Designing a nanobody against a Vibrio DUF3024 domain-containing protein

The target is a DUF3024 domain-containing protein from Vibrio, or possibly one domain of it: MGLVSLLQKQIESRARAICEQRNRSLPAELGKATYEVTDNGVLFIKQHFLLDSTHCDYMLPVAKVQWDDERSAWLLSMPDESKEERWLPYPYLAQSHDLTAIMREVDKDPKSVFWDD

The starting nanobody, numbered sequentially along its chain, is: QVQLVESGGGLVQAGDSLRLSCAASGRTRYNFASGWFRQALGKEREFVAVINLWTDRTYYTDSVKGRFTISRDNAKNTVYLQMNSLKPEDTAVYYCARSRRFGRDLIDRPELYNYWGQGTQVTVSS

Modelled complex:
Amino acid sequence: MGLVSLLQKQIESRARAICEQRNRSLPAELGKATYEVTDNGVLFIKQHFLLDSTHCDYMLPVAKVQWDDERSAWLLSMPDESKEERWLPYPYLAQSHDLTAIMREVDKDPKSVFWDD
Amino acid sequence: QVQLVESGGGLVQAGDSLRLSCAASGRTRYNFASGWFRQALGKEREFVAVINLWTDRTYYTDSVKGRFTISRDNAKNTVYLQMNSLKPEDTAVYYCARSRRFGRDLIDRPELYNYWGQGTQVTVSS
């Protein structure tokens, strides 16, 4: 399922702002924040580079935000540390109708589970 | 530290279908993309298909679009390549590969994939 074009642009704009602010505020050795727009939301990613390299050495998933039509809500997921290709619901705010609340949770990371800074 | 094992290759007639499998084991926590490359006799290894393991988004080389489908089974840590409407020019050794990263500029560059299988032969006769 996809999102309407305007909503997709809003999600991308918010994700970009979060990633840009982090990259300005934090040292590069902690990794570079970026994102990938998906059909129904966005994936936040942290990139790690080799020393003095323009090539990303590896990437880690950070958070997934996706719209769920059945629930009429945004779902927030965290990576499963024990299952390397699996998402788990983020237990402290697994869903919300309020995209701003979801994005703020990713940005502020009050439980230190997304960015591992 | 990651082992990749391909299966499902063989000899088929033009128009037939095959499904290739790539089972991954080991320390797969850093795998971000899984793809298929192929190498025909006397040619360079070429990109076929890739899946982003965290978004399930897929990409294909133009010559296989509409005929090949890459997919995965989360429970078995296995990636598949469903190959339909096979042609003699699809004849090649097919390799699965995994990368610790994903990017549009890296999809078709085999030197940037970290782990490789040993390959499985697909032969399509006229």
């Amino acid at each position: 399922m996809g999102l309407v074009s305007l909503l997709q642009k809003q999600i991308e704009s918010r994700a970009r702002a979060i990633c840009e602010q982090r990259n300005r505020s934090l040292p590069a050795e902690l990794g570079k924040a970026t994102y990938e727009v998906t059909d129904n939301g966005v994936l936040f990613i942290k990139q790690h580079f080799l020393l003095d390299s323009t090539h990303c050495d590896y990437m880690l998933p950070v958070a997934k935000v996706q719209w769920d039509d059945e629930r009429s809500a945004w779902l927030l997921s965290m990576p499963d540390e024990s299952k390397e290709e699996r998402w788990l619901p983020y237990p402290y705010l697994a869903q919300s109708h309020d995209l701003t609340a979801i994005m703020r949770e990713v940005d502020k990371d009050p439980k230190s589970v997304f960015w591992d800074d | 530290q990651v082992q990749l094992v391909e299966s499902g290759g063989g000899l088929v007639q033009a128009g037939d279908s095959l499904r290739l499998s790539c089972a991954a084991s080991g320390r797969t926590r850093y795998n971000f993309a899984s793809g298929w490359f192929r190498q025909a006799l006397g040619k360079e290894r070429e990109f076929v298909a890739v899946i982003n393991l965290w978004t399930d988004r897929t990409y294909y080389t133009d010559s296989v679009k509409g005929r090949f489908t890459i997919s995965r089974d989360n429970a078995k840590n296995t990636v598949y390549l469903q190959m339909n409407s096979l042609k003699p020019e699809d004849t090649a050794v097919y390799y699965c590969a995994r990368s610790r990263r994903f990017g549009r500029d890296l999809i078709d560059r085999p030197e940037l994939y970290n782990y490789w299988g040993q390959g499985t032969q697909v032969t399509v006769s006229s």

Every structure and binding effect described here is a computed prediction, not a measurement.

Step 1. What does R57->S + F102->W do to the starting design? Binder R57, in CDR2, forms salt bridges with target E36 and D39, while F102, in CDR3, only grazes target M59.

Result: Predicted binding is improved, and this variant becomes the template, the design on which further changes are made. S57 has no steady contact, but W102 hydrogen-bonds to target E36. Binder R104 gains a salt bridge to E36 and a hydrogen bond to the backbone of target V37. Tryptophan has a ring NH that phenylalanine lacks, which may help CDR3 take over E36 from CDR2, though neither change can be credited alone.

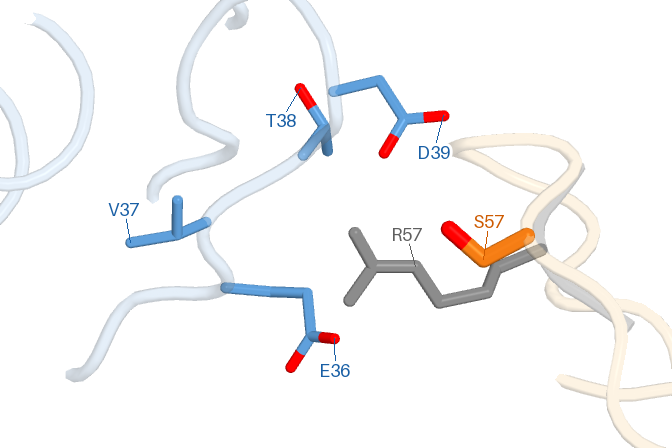
R57->S near target E36, V37, T38 and D39, with the old side chain gray, the new one orange and target residues blue. The close-ups each come from a single predicted structure, whose polar contacts are dashed; the text follows the consensus of the predictions, so the two can differ.

Step 2. How does the template respond to R100->N + G103->D in CDR3? Binder R100 forms a salt bridge with target D57, rests against Y58 and shares a backbone hydrogen bond with M59. Binder G103 has no lasting contact.

Result: The variant is expected to be a stronger binder, so both changes join the template. N100 keeps the Y58 and M59 contacts without the salt bridge, and D103 stays off the target. Binder L53 gains a backbone hydrogen bond to target R86, while framework D73 comes near the similarly charged target E84. The salt bridge appears dispensable, but the local contacts do not explain the gain.

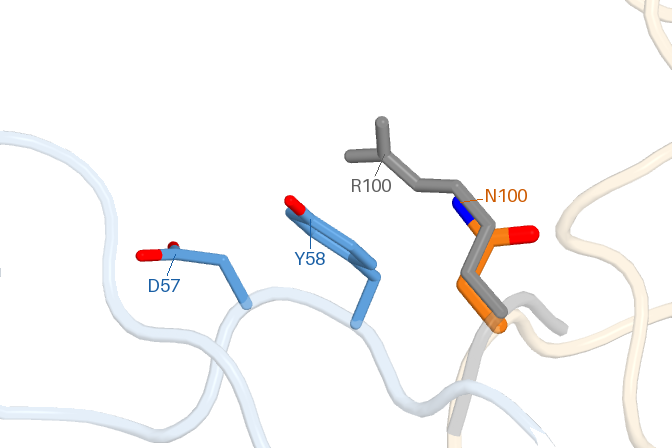
R100->N beside target D57 and Y58.

Step 3. What follows from Y59->F + R101->S? Binder Y59, in CDR2, brushes target E36, and R101, in CDR3, lies against target C56.

Result: Predicted binding is reduced, and the template stays. F59 has no steady contact, and S101 meets target M59 instead of C56. Binder L53 loses its bond to target R86, and binder W54 leaves target P79, so a looser CDR2 may contribute.

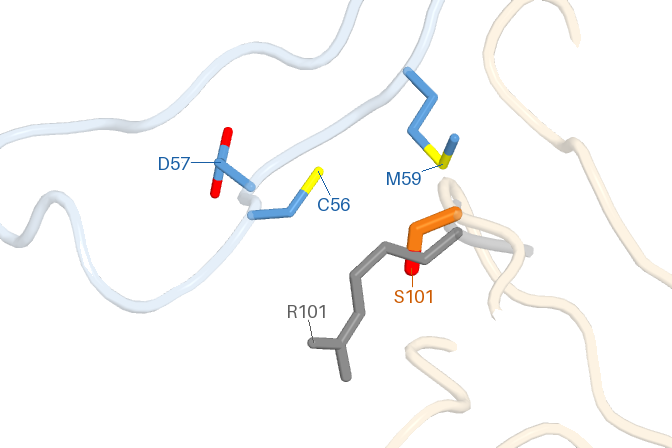
R101->S with target C56, D57 and M59.

Step 4. What about R29->L + R104->Y? Binder R29, in CDR1, lightly touches target E81 and R86, while R104 holds the salt bridge to target E36.

Result: This pair is predicted to bind more weakly and is set aside. L29 rests on E81, and Y104 both touches and hydrogen-bonds to E36. A neutral hydroxyl is probably an incomplete substitute for a positive charge beside this glutamate.

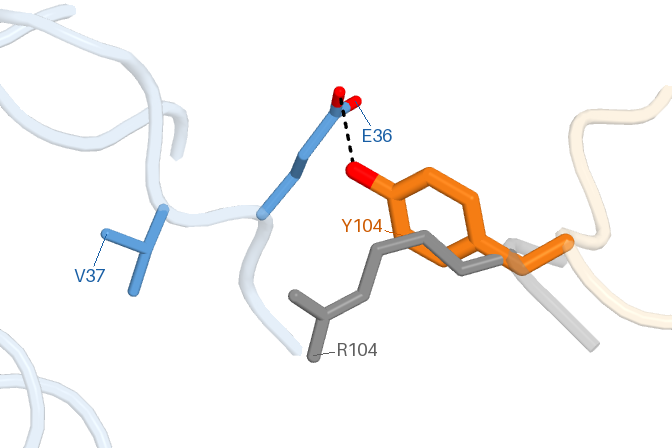
R104->Y next to target E36 and V37.

Step 5. Where does N100->L + W102->F lead? Binder N100 contacts target Y58 and the M59 backbone, and W102 leans on target E36 and hydrogen-bonds to it.

Result: A weaker binder is expected, so neither change is kept. L100 preserves the contacts of asparagine, but F102 only skims E36 and M59. Binder R104 loses its salt bridge, although binder N52 picks up a hydrogen bond to E36. This suggests that tryptophan helps organize CDR3 around the glutamate.

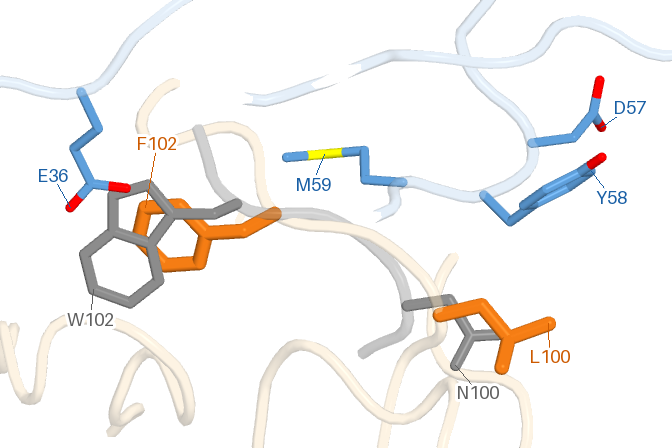
N100->L + W102->F among target E36, D57, Y58 and M59.

Step 6. What happens with Y30->M + L53->P? Binder Y30, in CDR1, lies across target Y58 and L60, and L53, in CDR2, makes the backbone bond to target R86.

Result: Predicted binding is greatly reduced, and the template is retained. The nanobody shifts on the target, M30 reaches only Y58, and P53 touches target E85 with the R86 bond gone. Proline restricts the backbone and has no amide hydrogen, so it may distort CDR2, while methionine lacks tyrosine's broad ring.

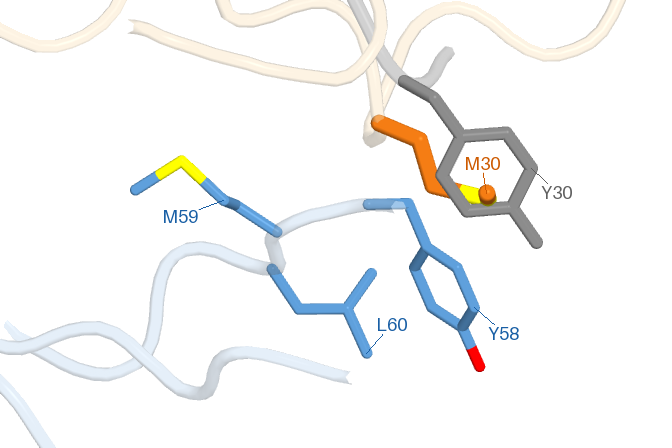
Y30->M alongside target Y58, M59 and L60.

Step 7. How does F32->Y + R104->Y fare? Binder F32, in CDR1, sits on a hydrophobic patch of target strand residues L43, I45, M59 and L60. Binder R104 pairs with target E36.

Result: The variant is predicted to bind much more weakly and is dropped. Y32 touches only target M59 and P61, and Y104 trades the salt bridge for a hydrogen bond. The loss exceeds that of step 4, which shares R104->Y, hinting that the patch accommodates an added hydroxyl poorly.

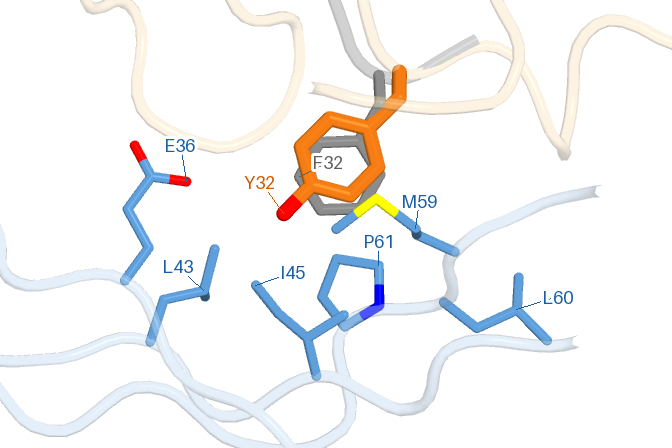
F32->Y with target E36, L43, I45, M59, L60 and P61.

Step 8. What is the effect of R29->Y + R104->E? Binder R29 has only glancing contact with target E81 and R86, whereas R104 makes an ion pair with target E36.

Result: It is expected to be a far weaker binder, leaving the template as it is. Y29 settles against target L60 and E81, but E104 puts a negative charge against E36. Repulsion in place of attraction probably outweighs any added packing.

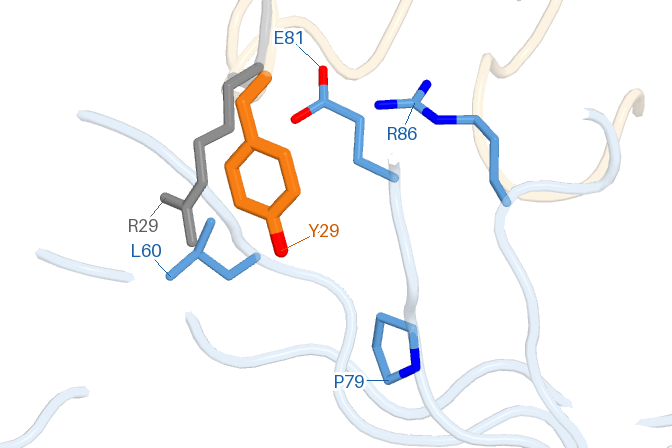
R29->Y near target L60, P79, E81 and R86.

Step 9. What comes of F32->Y + R101->P? Binder F32 covers the target's hydrophobic patch, and R101 touches target C56.

Result: Predicted binding is sharply reduced, and both changes are discarded. P101 still touches C56, while Y32 again gives up target L43, I45 and L60. The repeated pattern points toward the hydroxyl, though proline may also strain CDR3.

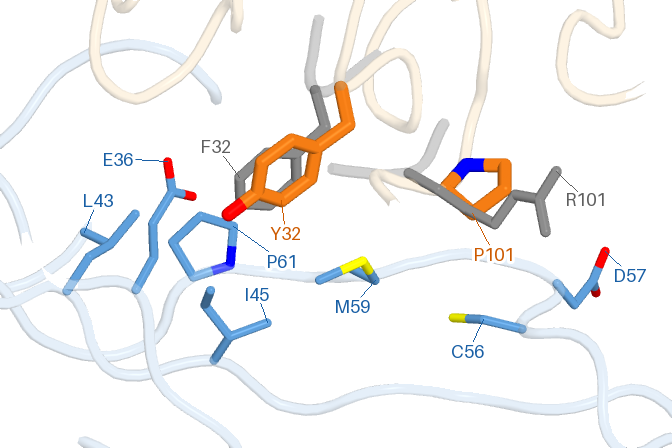
F32->Y + R101->P amid target L43, I45, C56, D57, M59 and P61.

Step 10. How might N31->R + L53->S play out? Binder N31, in CDR1, just reaches target R86, the residue to which L53 makes its backbone bond.

Result: Much weaker binding is predicted, and the template stands. The variant cannot be placed reliably on the target, so contacts offer no explanation. Repulsion between the new arginine and target R86 is one possibility.

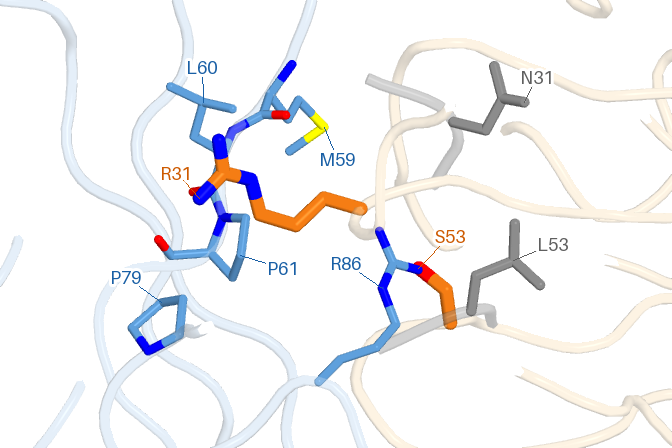
N31->R + L53->S laid onto the template's pose, with target M59, L60, P61, P79 and R86.

Step 11. What does R29->K + F32->D bring? Binder R29 skims target E81 and R86, and F32 rests on target L43, I45, M59 and L60.

Result: The design is expected to be a much weaker binder and is not kept. Its position on the target is uncertain. Lysine conserves a charge, so the likelier cause is aspartate, which is costly to bury against hydrophobic side chains.

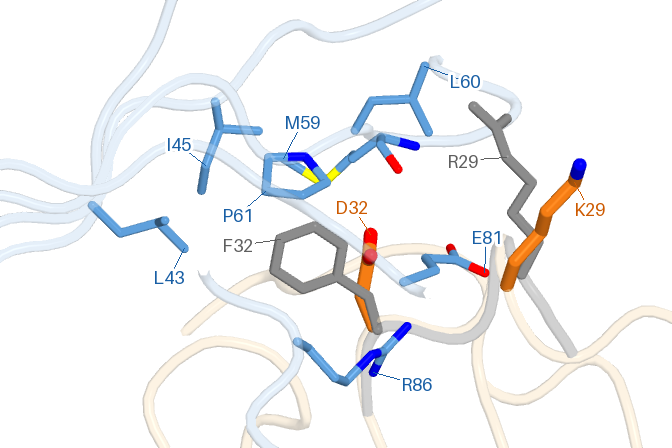
R29->K + F32->D overlaid on the template's pose, near target L43, I45, M59, L60, E81 and R86.

Step 12. What if the changes are R29->P + R101->F? Binder R29 sits at the fringe of target E81 and R86, and R101 lies on target C56.

Result: Predicted binding is reduced by a wide margin, so the template remains. P29 makes no steady contact, F101 moves to target M59, and binder L53 and N74 lose their contacts with target R86. Since R29 has little contact to lose, altered loop shapes are a plausible cause.

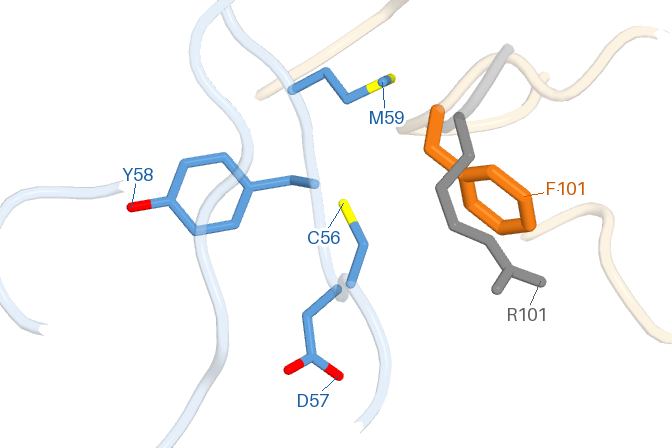
R101->F beside target C56, D57, Y58 and M59.

Step 13. How does N100->D + R104->H compare with the template? Binder N100 engages target Y58 and M59, and R104 is salt-bridged to target E36.

Result: It is predicted to bind more weakly and goes no further. D100 keeps both contacts, while H104 offers E36 only a hydrogen bond. Histidine is mostly uncharged at neutral pH, so the lost ion pair may matter, and aspartate may be unwelcome near target D57.

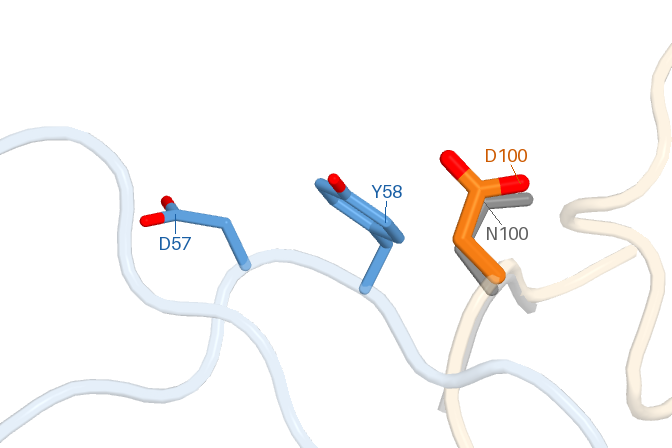
N100->D next to target D57 and Y58.

Step 14. What should we expect from S57->D + R104->L? Binder S57 grazes target T38 in the template, and R104 balances the charge of target E36.

Result: Predicted binding is greatly reduced, and neither change carries forward. The binder's new D57 lies close to target E36 and D39, and L104 scarcely reaches E36. Adding a negative charge while removing a positive one probably suits this acidic region poorly.

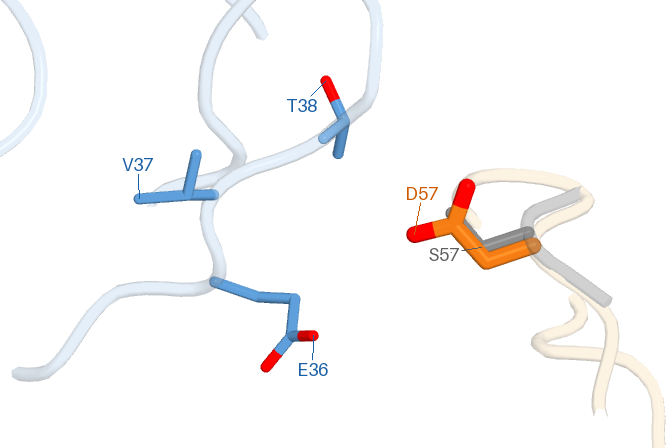
S57->D with target E36, V37 and T38.

Step 15. And S57->K + Y59->H? Both binder residues make only faint contact, S57 with target T38 and Y59 with target E36.

Result: The variant is predicted to bind far more weakly, and the template holds. K57 forms a salt bridge with E36, and H59 has no steady contact. These contacts do not explain so large a loss, but they show that an extra salt bridge need not improve a design.

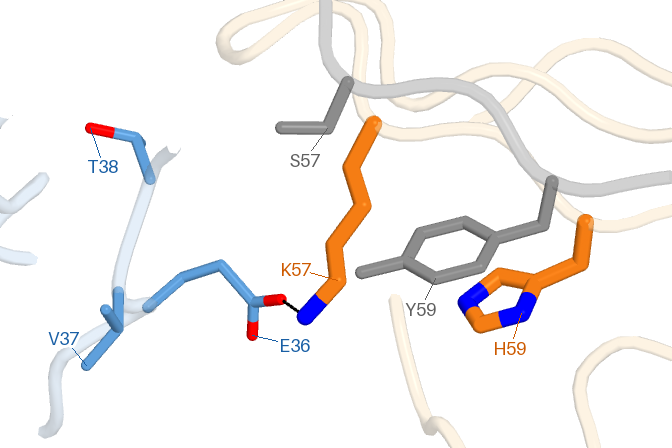
S57->K + Y59->H near target E36, V37 and T38.

Step 16. What does Y30->H + F32->L do in CDR1? Binder Y30 spans target Y58 and L60, and F32 spans target L43, I45, M59 and L60.

Result: A much weaker binder is expected, and the pair is left behind. H30 retains only Y58, and L32 touches only target M59 and P61. The smaller side chains seem unable to cover the same surface, even though leucine is hydrophobic.

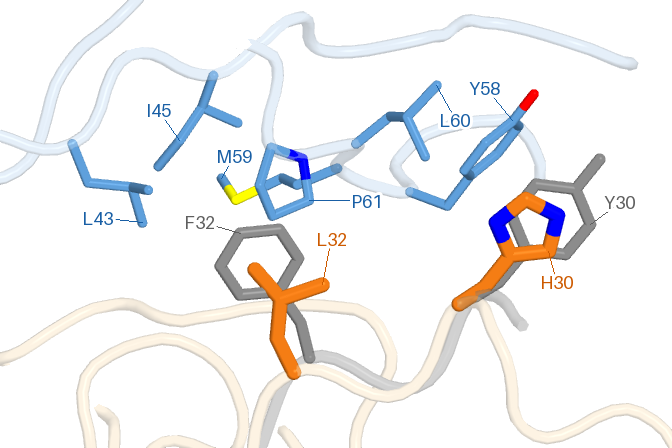
Y30->H + F32->L among target L43, I45, Y58, M59, L60 and P61.

Step 17. How does F32->D + W54->L turn out? Binder F32 occupies the hydrophobic patch. Binder W54, in CDR2, nestles among target P61, P79, E81, R86 and W87, with a backbone hydrogen bond to W87.

Result: Predicted binding is severely reduced, and the template is kept. No dependable bound arrangement emerges. Removing two large aromatic side chains probably strips away much of the packing, but their shares cannot be separated.

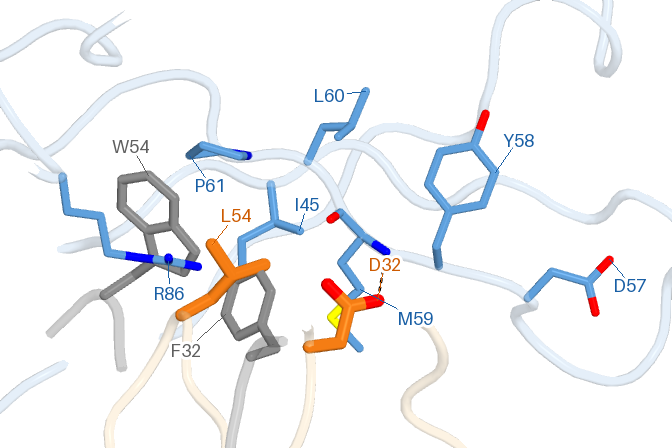
F32->D + W54->L placed on the template's pose, with target I45, M59, L60, P61 and R86.

The best design overall is the template from step 2, carrying R57->S + R100->N + F102->W + G103->D. It is predicted to bind much more tightly than the starting nanobody, with moderate confidence in the modelled interface. Its sequence is: QVQLVESGGGLVQAGDSLRLSCAASGRTRYNFASGWFRQALGKEREFVAVINLWTDSTYYTDSVKGRFTISRDNAKNTVYLQMNSLKPEDTAVYYCARSNRWDRDLIDRPELYNYWGQGTQVTVSS

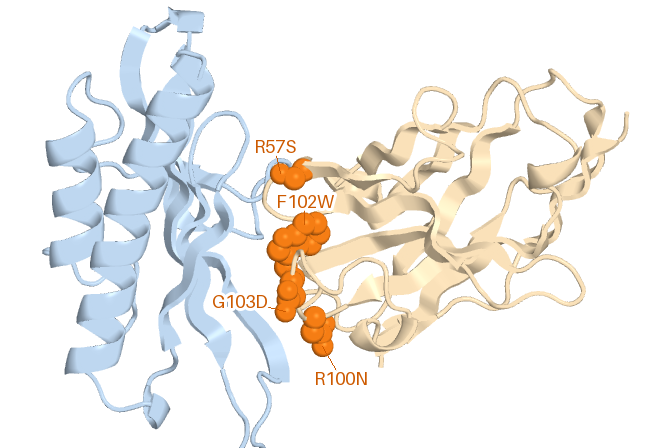
The whole final complex, with the target pale blue, the binder pale orange and side chains that differ from the start as orange spheres.

What does this target want from a binder? The predictions favor aromatic side chains on its hydrophobic surface: binder F32 on target L43, I45, M59 and L60, binder Y30 across target Y58 and L60, and binder W54 among target P61, P79 and W87. Backbone hydrogen bonds accompany this packing, from binder L53, W54 and N100 to target R86, W87 and M59, respectively. At target E36, the favored partners are binder W102 as a hydrogen-bond donor and R104 as a positive charge. Small, neutral polar residues serve at binder positions 57 and 100, where the starting salt bridges appear unnecessary.

On the binder, the predictions argue against a hydroxyl, a charge or a smaller side chain at 32, smaller residues at 30 or 54, a charge at 57, replacing R101 or R104, and proline at 29, 53 or 101. Because every step pairs two changes, these preferences are inferences from the combinations, and they are firmest for keeping F32 and R104, where the pattern recurs with several different partners.